User: What surface does this nanobody cover on its target, a bacterial N-acetyltransferase domain-containing protein?

Target: MSNTVVLRTAVAGDAAPLAATIAAAFEQYRGRLIPESGAFRETAEAISRELADGTDAIIAEQNGETLGCVMIKAGQDDLYFGRLAVVPSARGRGIARRLVEAVEAEAARRELTAVRLSVRLVLTENQRLFTALGYVETSREAHPGFDHPTSINMRKSLPPNRVPGSHRLNHGAQQL

Starting nanobody: EVQLVESGGGLVQAGGSLRLSCVASGIESLGDYVAWYRQPPGNERDWVATIEGGSTDYADSVKGRFTVSRDNAKNTLYLQMNSLEPEDTATYYCWDDFYEIWGQGTLVTVSS

Predicted complex (target, then binder):
């Protein structure tokens, strides 16, 4: 019925479509990412292990077809994401933005205070996407075997969550 | 904030053993691909050992002497180093490929 792209949390049975989506999306980067991205090692078997061991994923799908995904791992006070992927046929529809926004919503639901990522220096388009979404560079790192930076760490602070009935500012006596 | 912190380094005589630890903080779990590297004084950082899933791999220079392992409940990567040689003298670093981060390093000095 719906022609709309729907986002949902992955389950264990999604390992194969996740692997296929990541492989299809990252093929455009083959030879451009030096060293090669760990995304190329995300087989269905690897993803099955990761989902069983505390990694989560968000899937963007339409009529049962996986169009994009992102993998996420929680920290104590933040949510880290990687393997942000949109299949070639689905690009230009704002799916990557929606996946990042879904990560931010999930972090807020878990009462986490920030979202983090790492992005390759050579992927200037991806850096612009994250900057437009409010992410800021926090540091740069070199991959093993490199004497110069290869990636940029970025972070976005989330607004504080408000729990119903716990809003002390409602009484005007707040510590603003 | 995600951090990797190495420990267990020190001064040891040739033929001795050390066990290094790399404790992750600010995360609930280490990535699927984690590794040890080392940087000898005045030299570049060299690969030592990797865990990817349930598989391990080692540089030829340490094979049979070093064992890499992980304890996911403690978010800790280990490097057991036996039969140490003076050429094993280096600062040892851990790497998590998913987060793309390094630890601060722990110095191992092997005296003859």
């Amino acid at each position: 019925m719906s022609n709309t792209v729907v986002l949902r949390t992955a389950v264990a049975g999604d390992a194969a479509p996740l692997a296929a989506t990541i492989a299809a999306a990252f093929e455009q980067y083959r030879g451009r990412l030096i060293p090669e991205s760990g995304a190329f090692r995300e087989t269905a078997e690897a993803i099955s292990r990761e989902l069983a061991d505390g990694t989560d994923a968000i899937i963007a799908e339409q009529n049962g077809e996986t169009l994009g995904c992102v993998m996420i791992k929680a920290g104590q006070d933040d949510l880290y994401f990687g393997r942000l992927a949109v299949v070639p046929s689905a690009r230009g529809r704002g799916i990557a933005r929606r996946l990042v926004e879904a990560v931010e919503a999930e972090a807020a639901r878990r009462e986490l205070t920030a979202v983090r990522l790492s992005v390759r220096l050579v992927l200037t388009e991806n850096q612009r996407l994250f900057t437009a979404l409010g992410y800021v560079e926090t540091s740069r790192e070199a991959h093993p075997g490199f004497d110069h930076p290869t990636s940029i760490n970025m972070r976005k602070s989330l607004p504080p969550n408000r729990v119903p009935g716990s809003h002390r500012l409602n009484h005007g006596a707040q510590q603003l | 904030e995600v951090q990797l912190v190495e420990s267990g380094g020190g001064l040891v005589q040739a033929g001795g053993s050390l066990r290094l630890s790399c404790v992750a903080s600010g995360i609930e779990s280490l990535g699927d691909y984690v590794a040890w590297y080392r940087q000898p004084p005045g030299n570049e950082r060299d690969w030592v050992a990797t865990i990817e899933g349930g598989s391990t791999d080692y540089a030829d220079s340490v094979k049979g002497r070093f064992t890499v392992s992980r304890d996911n409940a403690k978010n800790t990567l280990y490097l057991q180093m036996n039969s140490l040689e003076p050429e094993d003298t280096a600062t040892y670093y851990c790497w998590d490929d998913f987060y793309e981060i390094w630890g601060q390093g722990t110095l191992v000095t092997v005296s003859s």

Model: It covers a charged helical patch containing the target's Arg41, Arg49 and Glu50, strands bearing Met71, Lys73 and Tyr80, and a loop with His143 and Pro144. Numbering is sequential along each chain, with no antibody scheme. Structures and outcomes alike are computed rather than measured, with each effect drawn from comparing predicted interfaces. The baseline for each trial is the best design so far.

User: Quick check on the binder's serine 29 to lysine: predicted gain, loss, or wash?

Model: A wash, so the baseline stays. This CDR1 position trades a hydrogen bond to target Lys73 for a salt bridge with target Asp53. Elsewhere, one salt bridge forms and another breaks, so the changes may cancel.

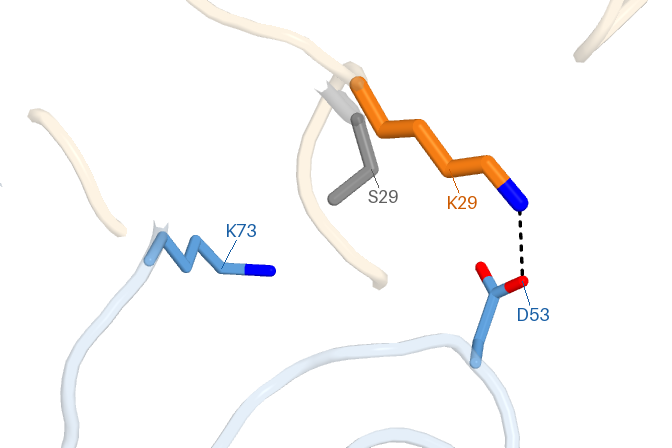
Serine 29 to lysine, with the old side chain gray, the new one orange, and target Asp53 and Lys73 blue. In every panel, a dashed line is a polar contact in that particular model; the description keeps to bonds found in a majority of the models.

User: Can glycine 31 to leucine, glutamate 52 to glutamine and aspartate 97 to proline together out-bind the baseline?

Model: No, the variant is predicted to fall far short. Binder Glu52 in CDR2 and Asp97 in CDR3 both pair with target Arg41, and these mutations remove both charges. The variant cannot be placed reliably, so that explanation is an inference.

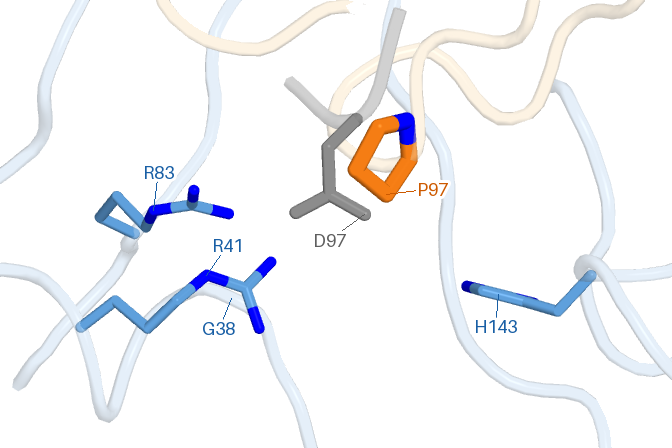
Aspartate 97 to proline, laid onto the earlier pose, with target Gly38, Arg41, Arg83 and His143.

User: Would tyrosine 33 to asparagine be preferred over the baseline?

Model: No, the baseline is predicted to bind better. The binder's Tyr33 ring rests against target Arg41, which the shorter asparagine hardly reaches.

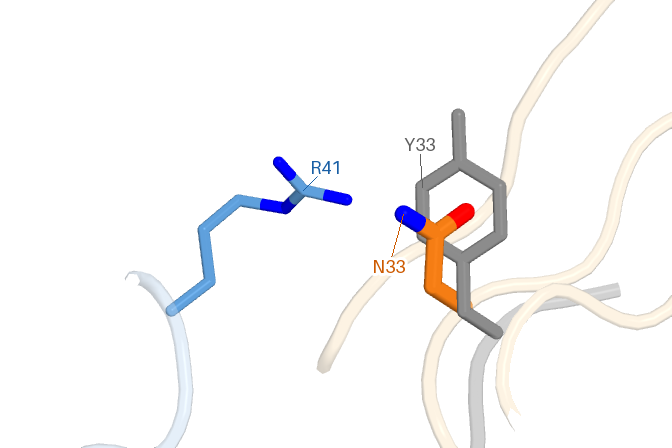
Tyrosine 33 to asparagine, with target Arg41.

User: Leucine 30 to phenylalanine, aspartate 32 to tyrosine and tyrosine 33 to asparagine: stronger or weaker?

Model: Much weaker in the prediction, with no dependable placement. These CDR1 mutations remove the acid that pairs with target Arg49 along with the ring against target Arg41, which may compound the damage.

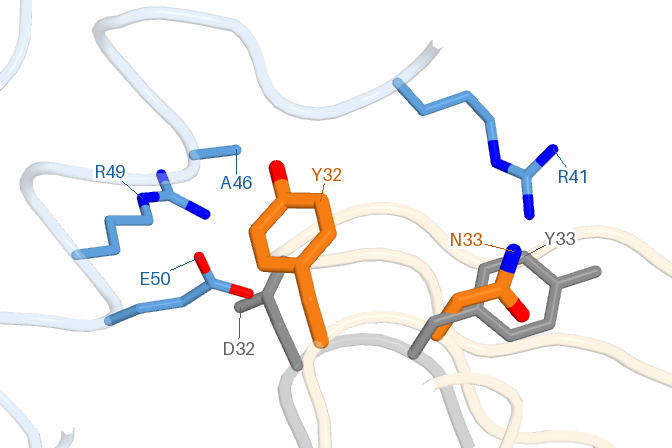
Aspartate 32 to tyrosine and tyrosine 33 to asparagine, with target Arg41, Ala46, Arg49 and Glu50.

User: Glycine 53 to aspartate: gain, loss, or wash?

Model: A predicted loss. This CDR2 glycine only grazes target Arg49, and although an acid might seem to suit that neighbor, the variant's position is uncertain. The contacts don't explain it; perhaps the loop needs glycine's flexibility.

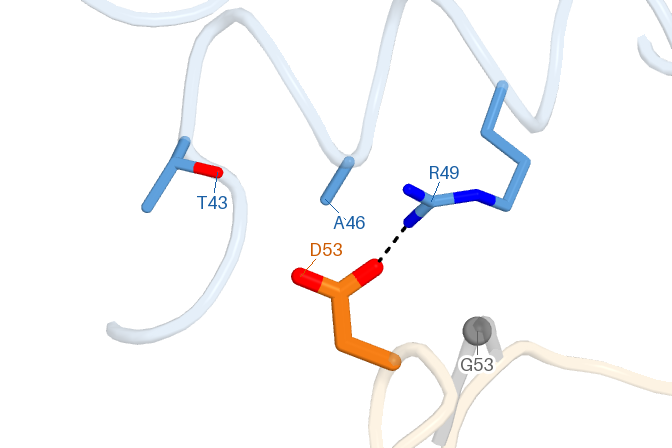
Glycine 53 to aspartate, with target Thr43, Ala46 and Arg49.

User: Can leucine 30 to methionine, aspartate 32 to serine and glutamate 52 to tyrosine beat the baseline?

Model: Yes, by a large predicted margin, and all three carry forward. Binder Met30 makes a backbone hydrogen bond to target Lys73. Binder Ser32 gives up the salt bridge to target Arg49, but hydrogen-bonds to target Glu42 and removes a negative charge beside target Glu50. Binder Tyr52 lies against target Arg41 in place of a salt bridge. The binder's N-terminus also gains contact with target Tyr80 and Arg116. No single mutation can take the credit.

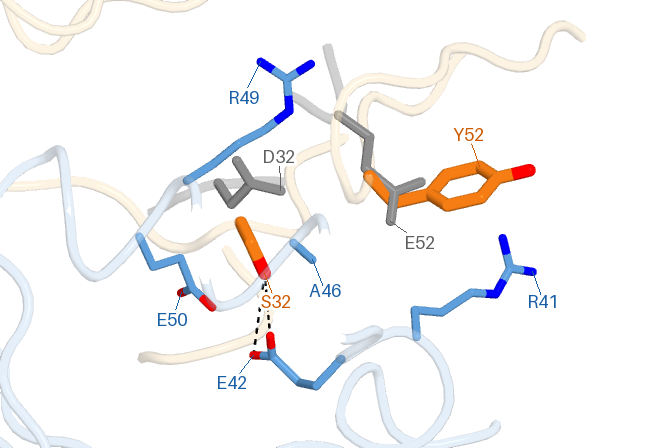
Aspartate 32 to serine and glutamate 52 to tyrosine, with target Arg41, Glu42, Arg49 and Glu50.

User: Would aspartate 97 to histidine be preferred?

Model: No, the baseline is predicted to bind far better. Its Asp97 now pairs with target Arg83 and hydrogen-bonds to the backbone of target Gly38. Histidine, bulkier and lacking the negative charge, probably cannot do both, and no reliable arrangement emerges.

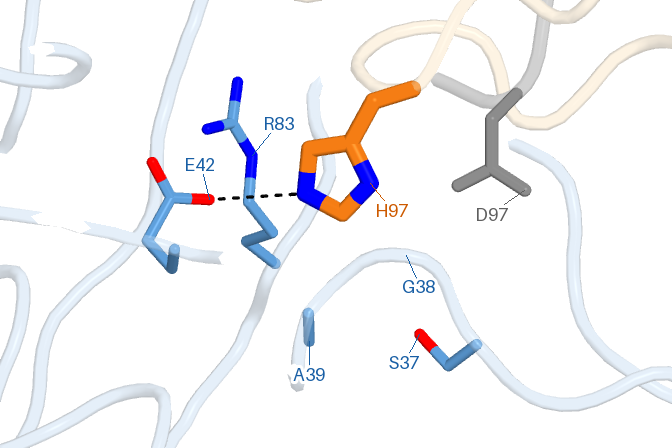
Aspartate 97 to histidine, with target Gly38, Glu42 and Arg83.

User: Pick the word for tyrosine 33 to aspartate, aspartate 97 to phenylalanine and tyrosine 99 to leucine: stronger or weaker?

Model: Far weaker, as modelled, and the new contacts are uncertain. The binder loses the acid facing target Arg83, one ring against target Gly38 and Arg41, and another against target Lys73 and Tyr80. Any of these could matter.

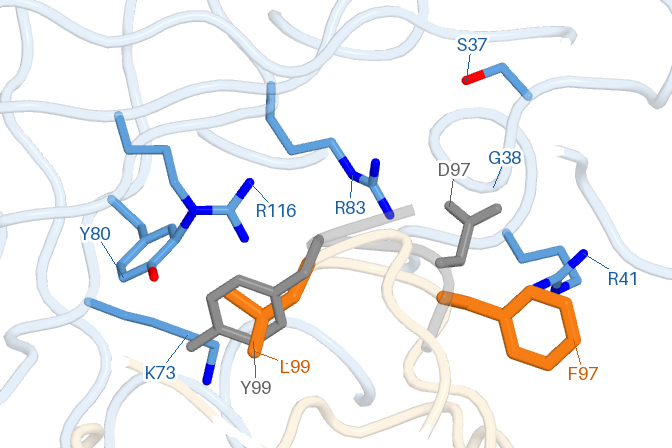
Tyrosine 99 to leucine and aspartate 97 to phenylalanine, with target Gly38, Lys73, Tyr80 and Arg83.

User: Quick check on serine 32 to threonine: gain, loss, or wash?

Model: A large predicted loss. The hydroxyl's hydrogen bond moves from target Glu42 to Glu50. Although some contacts form elsewhere, binder Tyr33 loses target Gly38, and binder Asp97 loses its bonds to target Gly38 and Arg83. The extra methyl may shift how the loops sit.

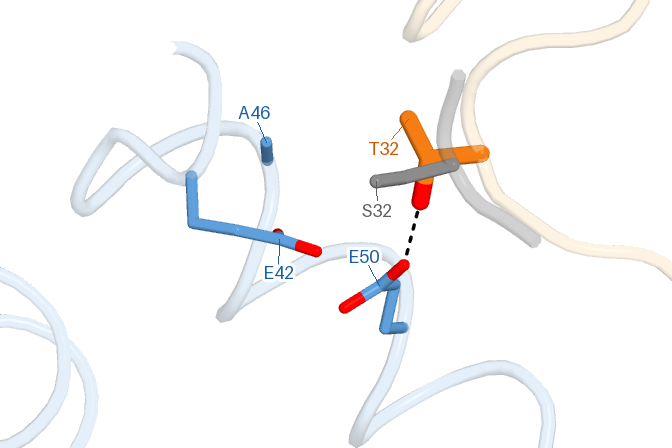
Serine 32 to threonine, with target Glu42, Ala46 and Glu50.

User: Can serine 32 to tryptophan, aspartate 97 to leucine and glutamate 100 to serine out-bind the baseline?

Model: No, predicted binding falls far short, with no trustworthy placement. Removing the CDR3 acids that pair with target Arg83 and Arg120 is a plausible cause, as is crowding beside target Glu50.

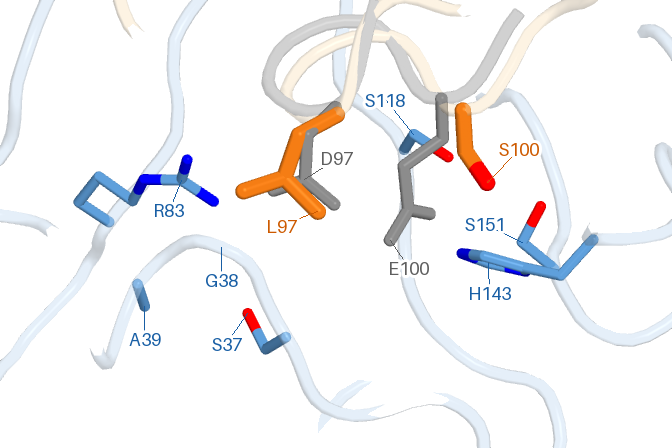
Aspartate 97 to leucine and glutamate 100 to serine, laid onto the earlier pose, with target Gly38, Arg83, Ser118 and His143.

User: Would glutamate 28 to phenylalanine, glycine 31 to arginine and tyrosine 33 to glutamine engage the target better?

Model: No, the prediction strongly favors the baseline and leaves the variant's position unresolved. Added bulk in CDR1 might disturb binder Glu28's backbone bond to target Ala74, and the ring against target Arg41 is gone again.

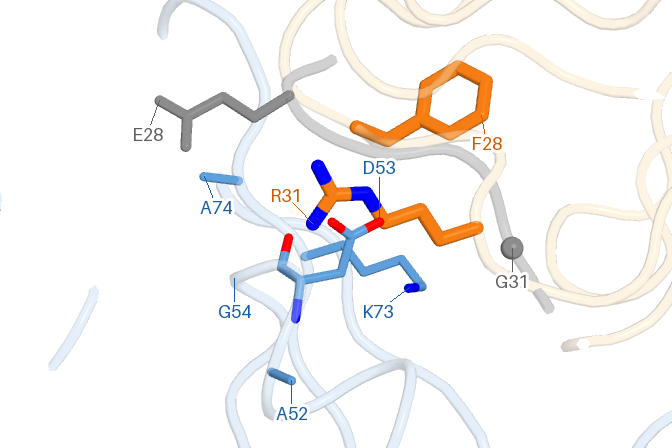
Glycine 31 to arginine and glutamate 28 to phenylalanine, laid onto the earlier pose, with target Asp53, Lys73 and Ala74.

User: Glycine 31 to serine, tyrosine 33 to histidine and aspartate 97 to threonine: stronger or weaker?

Model: Predicted to be much weaker, with no clear docking. Binder Tyr33 and Asp97 together engage target Gly38, Arg41 and Arg83, and a smaller ring and a neutral side chain probably substitute poorly.

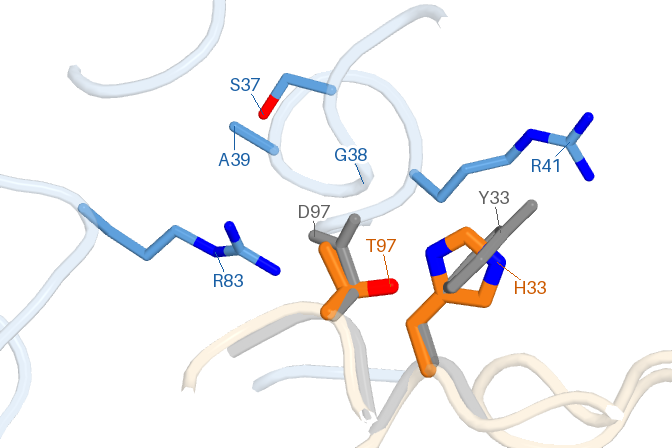
Aspartate 97 to threonine and tyrosine 33 to histidine, laid onto the earlier pose, with target Gly38, Arg41 and Arg83.

User: Phenylalanine 98 to tryptophan: gain, loss, or wash?

Model: A predicted gain, making this the baseline. Both CDR3 rings lie against target Met71, Lys73, Gly82 and Arg83, and the larger one may fill that space better. Binder Asp97 regains its salt bridge to target Arg41, and binder Tyr52 bonds to that arginine's backbone, though binder Met30 and Ser32 lose contacts.

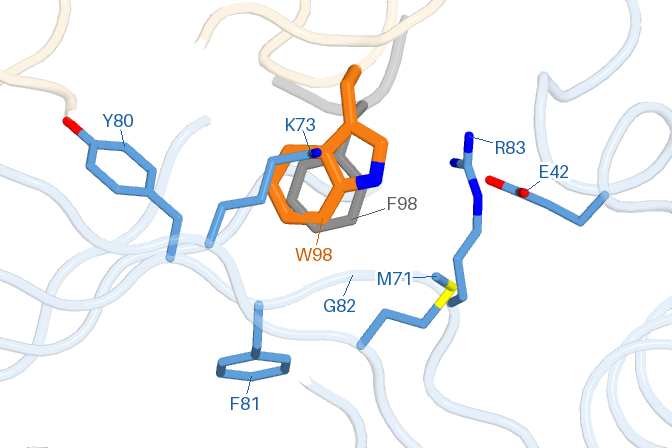
Phenylalanine 98 to tryptophan, with target Met71, Lys73, Tyr80, Gly82 and Arg83.

User: Can serine 32 to aspartate, valine 34 to methionine and isoleucine 101 to valine out-bind that design?

Model: Yes, in the prediction, and all three join the baseline. Binder Asp32 trades serine's hydrogen bond to target Glu50 for the original salt bridge with target Arg49, while binder Met34 and Val101 make no steady target contact. Binder Tyr52 also reaches target Ala46, and binder Asn72 meets target Asp53. The effects cannot be separated, but they caution against crediting the earlier gain to removing this aspartate.

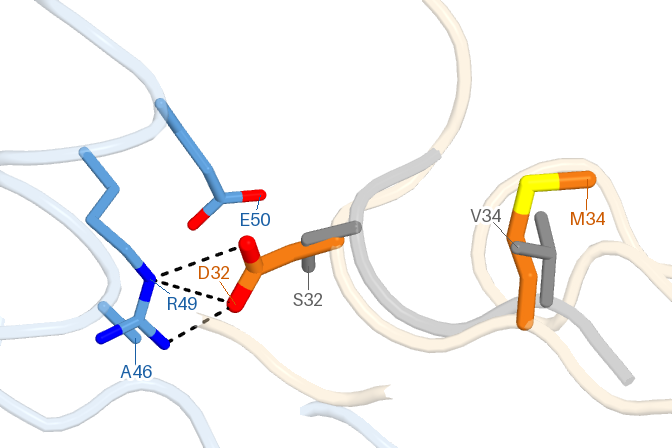
Serine 32 to aspartate and valine 34 to methionine, with target Ala46, Arg49 and Glu50.

User: Would glutamate 28 to asparagine, tyrosine 52 to glutamate and tryptophan 98 to phenylalanine be preferred?

Model: No, the baseline is expected to bind better. Binder Asn28 keeps the backbone bond to target Ala74. Binder Glu52 pairs with target Arg41 but loses its backbone and target Ala46, while binder Phe98 loses target Met71, Tyr80 and Phe81. Reduced aromatic contact is a likely cause.

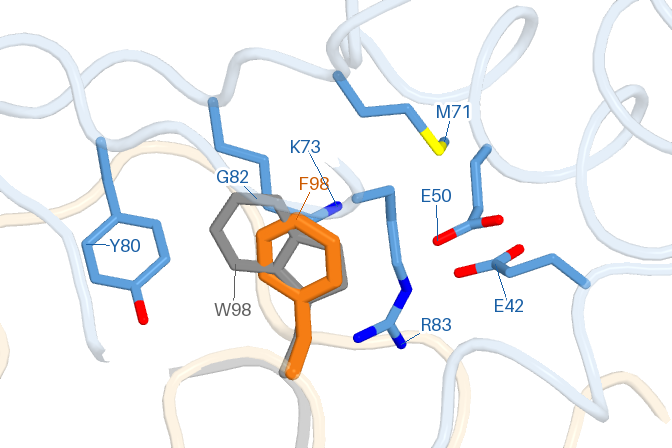
Tryptophan 98 to phenylalanine, with target Met71, Lys73, Tyr80 and Gly82.

User: Pick the word for tyrosine 52 to phenylalanine: stronger or weaker?

Model: Neither; predicted binding is about equal, and tyrosine stays. Phenylalanine still rests on target Arg41, without the hydrogen bond or the contact with target Ala46, suggesting that the ring matters more than its hydroxyl.

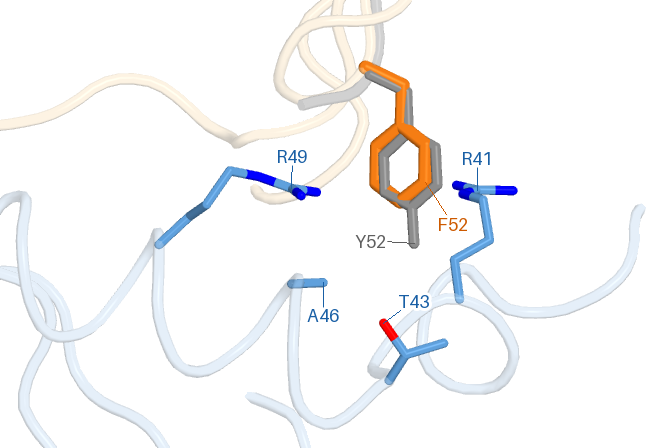
Tyrosine 52 to phenylalanine, with target Arg41 and Ala46.

User: Isoleucine 27 to phenylalanine, glycine 31 to leucine and tyrosine 33 to glutamate: gain, loss, or wash?

Model: A large predicted loss. Binder Leu31 reaches target Asp53 and binder Glu33 pairs with target Arg41, but position 27 leaves target Tyr80. Binder Asp32, Tyr52 and Asn72 also lose packing, which the new contacts apparently cannot repay.

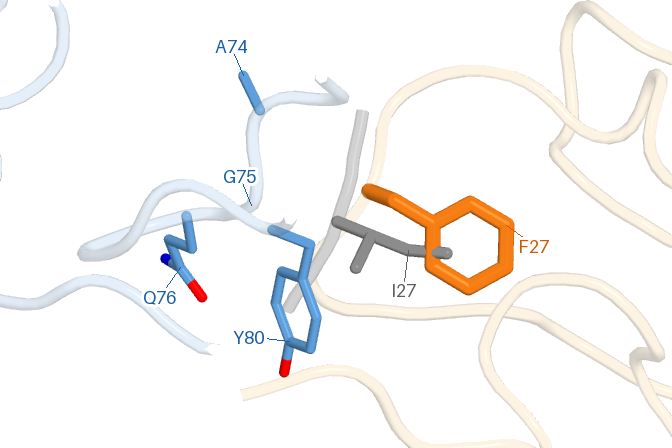
Isoleucine 27 to phenylalanine, with target Ala74, Gly75, Gln76 and Tyr80.

User: Can glycine 26 to alanine out-bind the baseline?

Model: No, it ties in the prediction, so glycine stays. Both residues bond backbone to backbone with target Gln76, an interaction that needs no side chain.

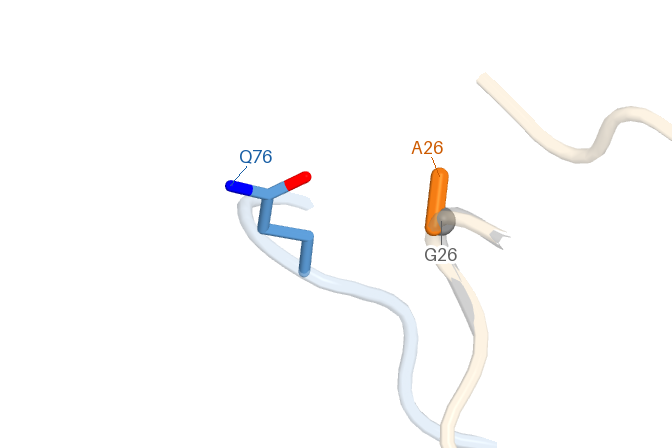
Glycine 26 to alanine, with target Gln76.

User: Which design is best overall, and what does this target want?

Model: The best carries leucine 30 to methionine, valine 34 to methionine, glutamate 52 to tyrosine, phenylalanine 98 to tryptophan and isoleucine 101 to valine. It is predicted to bind far better than the start, with a confidently modelled interface.

Its sequence: EVQLVESGGGLVQAGGSLRLSCVASGIESMGDYMAWYRQPPGNERDWVATIYGGSTDYADSVKGRFTVSRDNAKNTLYLQMNSLEPEDTATYYCWDDWYEVWGQGTLVTVSS

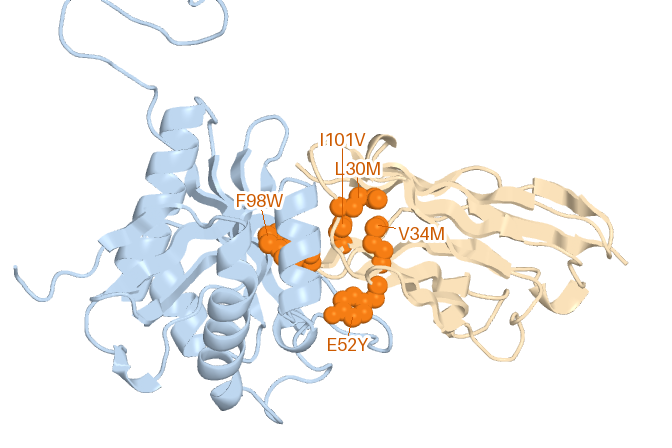
The whole final complex, with the target pale blue, the binder pale orange, and side chains that differ from the start as orange spheres.

The predictions favor aromatic rings supported by well-placed acids. On the binder, that means tryptophan at 98 against the target's Met71, Lys73 and Tyr80, and tyrosine at 33 plus tyrosine or phenylalanine at 52 against target Arg41. They favor keeping binder Asp97 near target Arg41 and Arg83: every variant replacing it fares far worse, though only histidine is tested alone. Binder Asp32 and Glu100 pair with target Arg49 and Arg120, and binder Tyr99 covers target Lys73 and Tyr80, but their individual worth is not isolated.

The predictions disfavor threonine at binder position 32, aspartate at 53, and trading away Tyr33. Variants replacing binder Gly31 also fare badly, always alongside other mutations. A new salt bridge does not ensure better predicted binding here, especially when it costs a ring.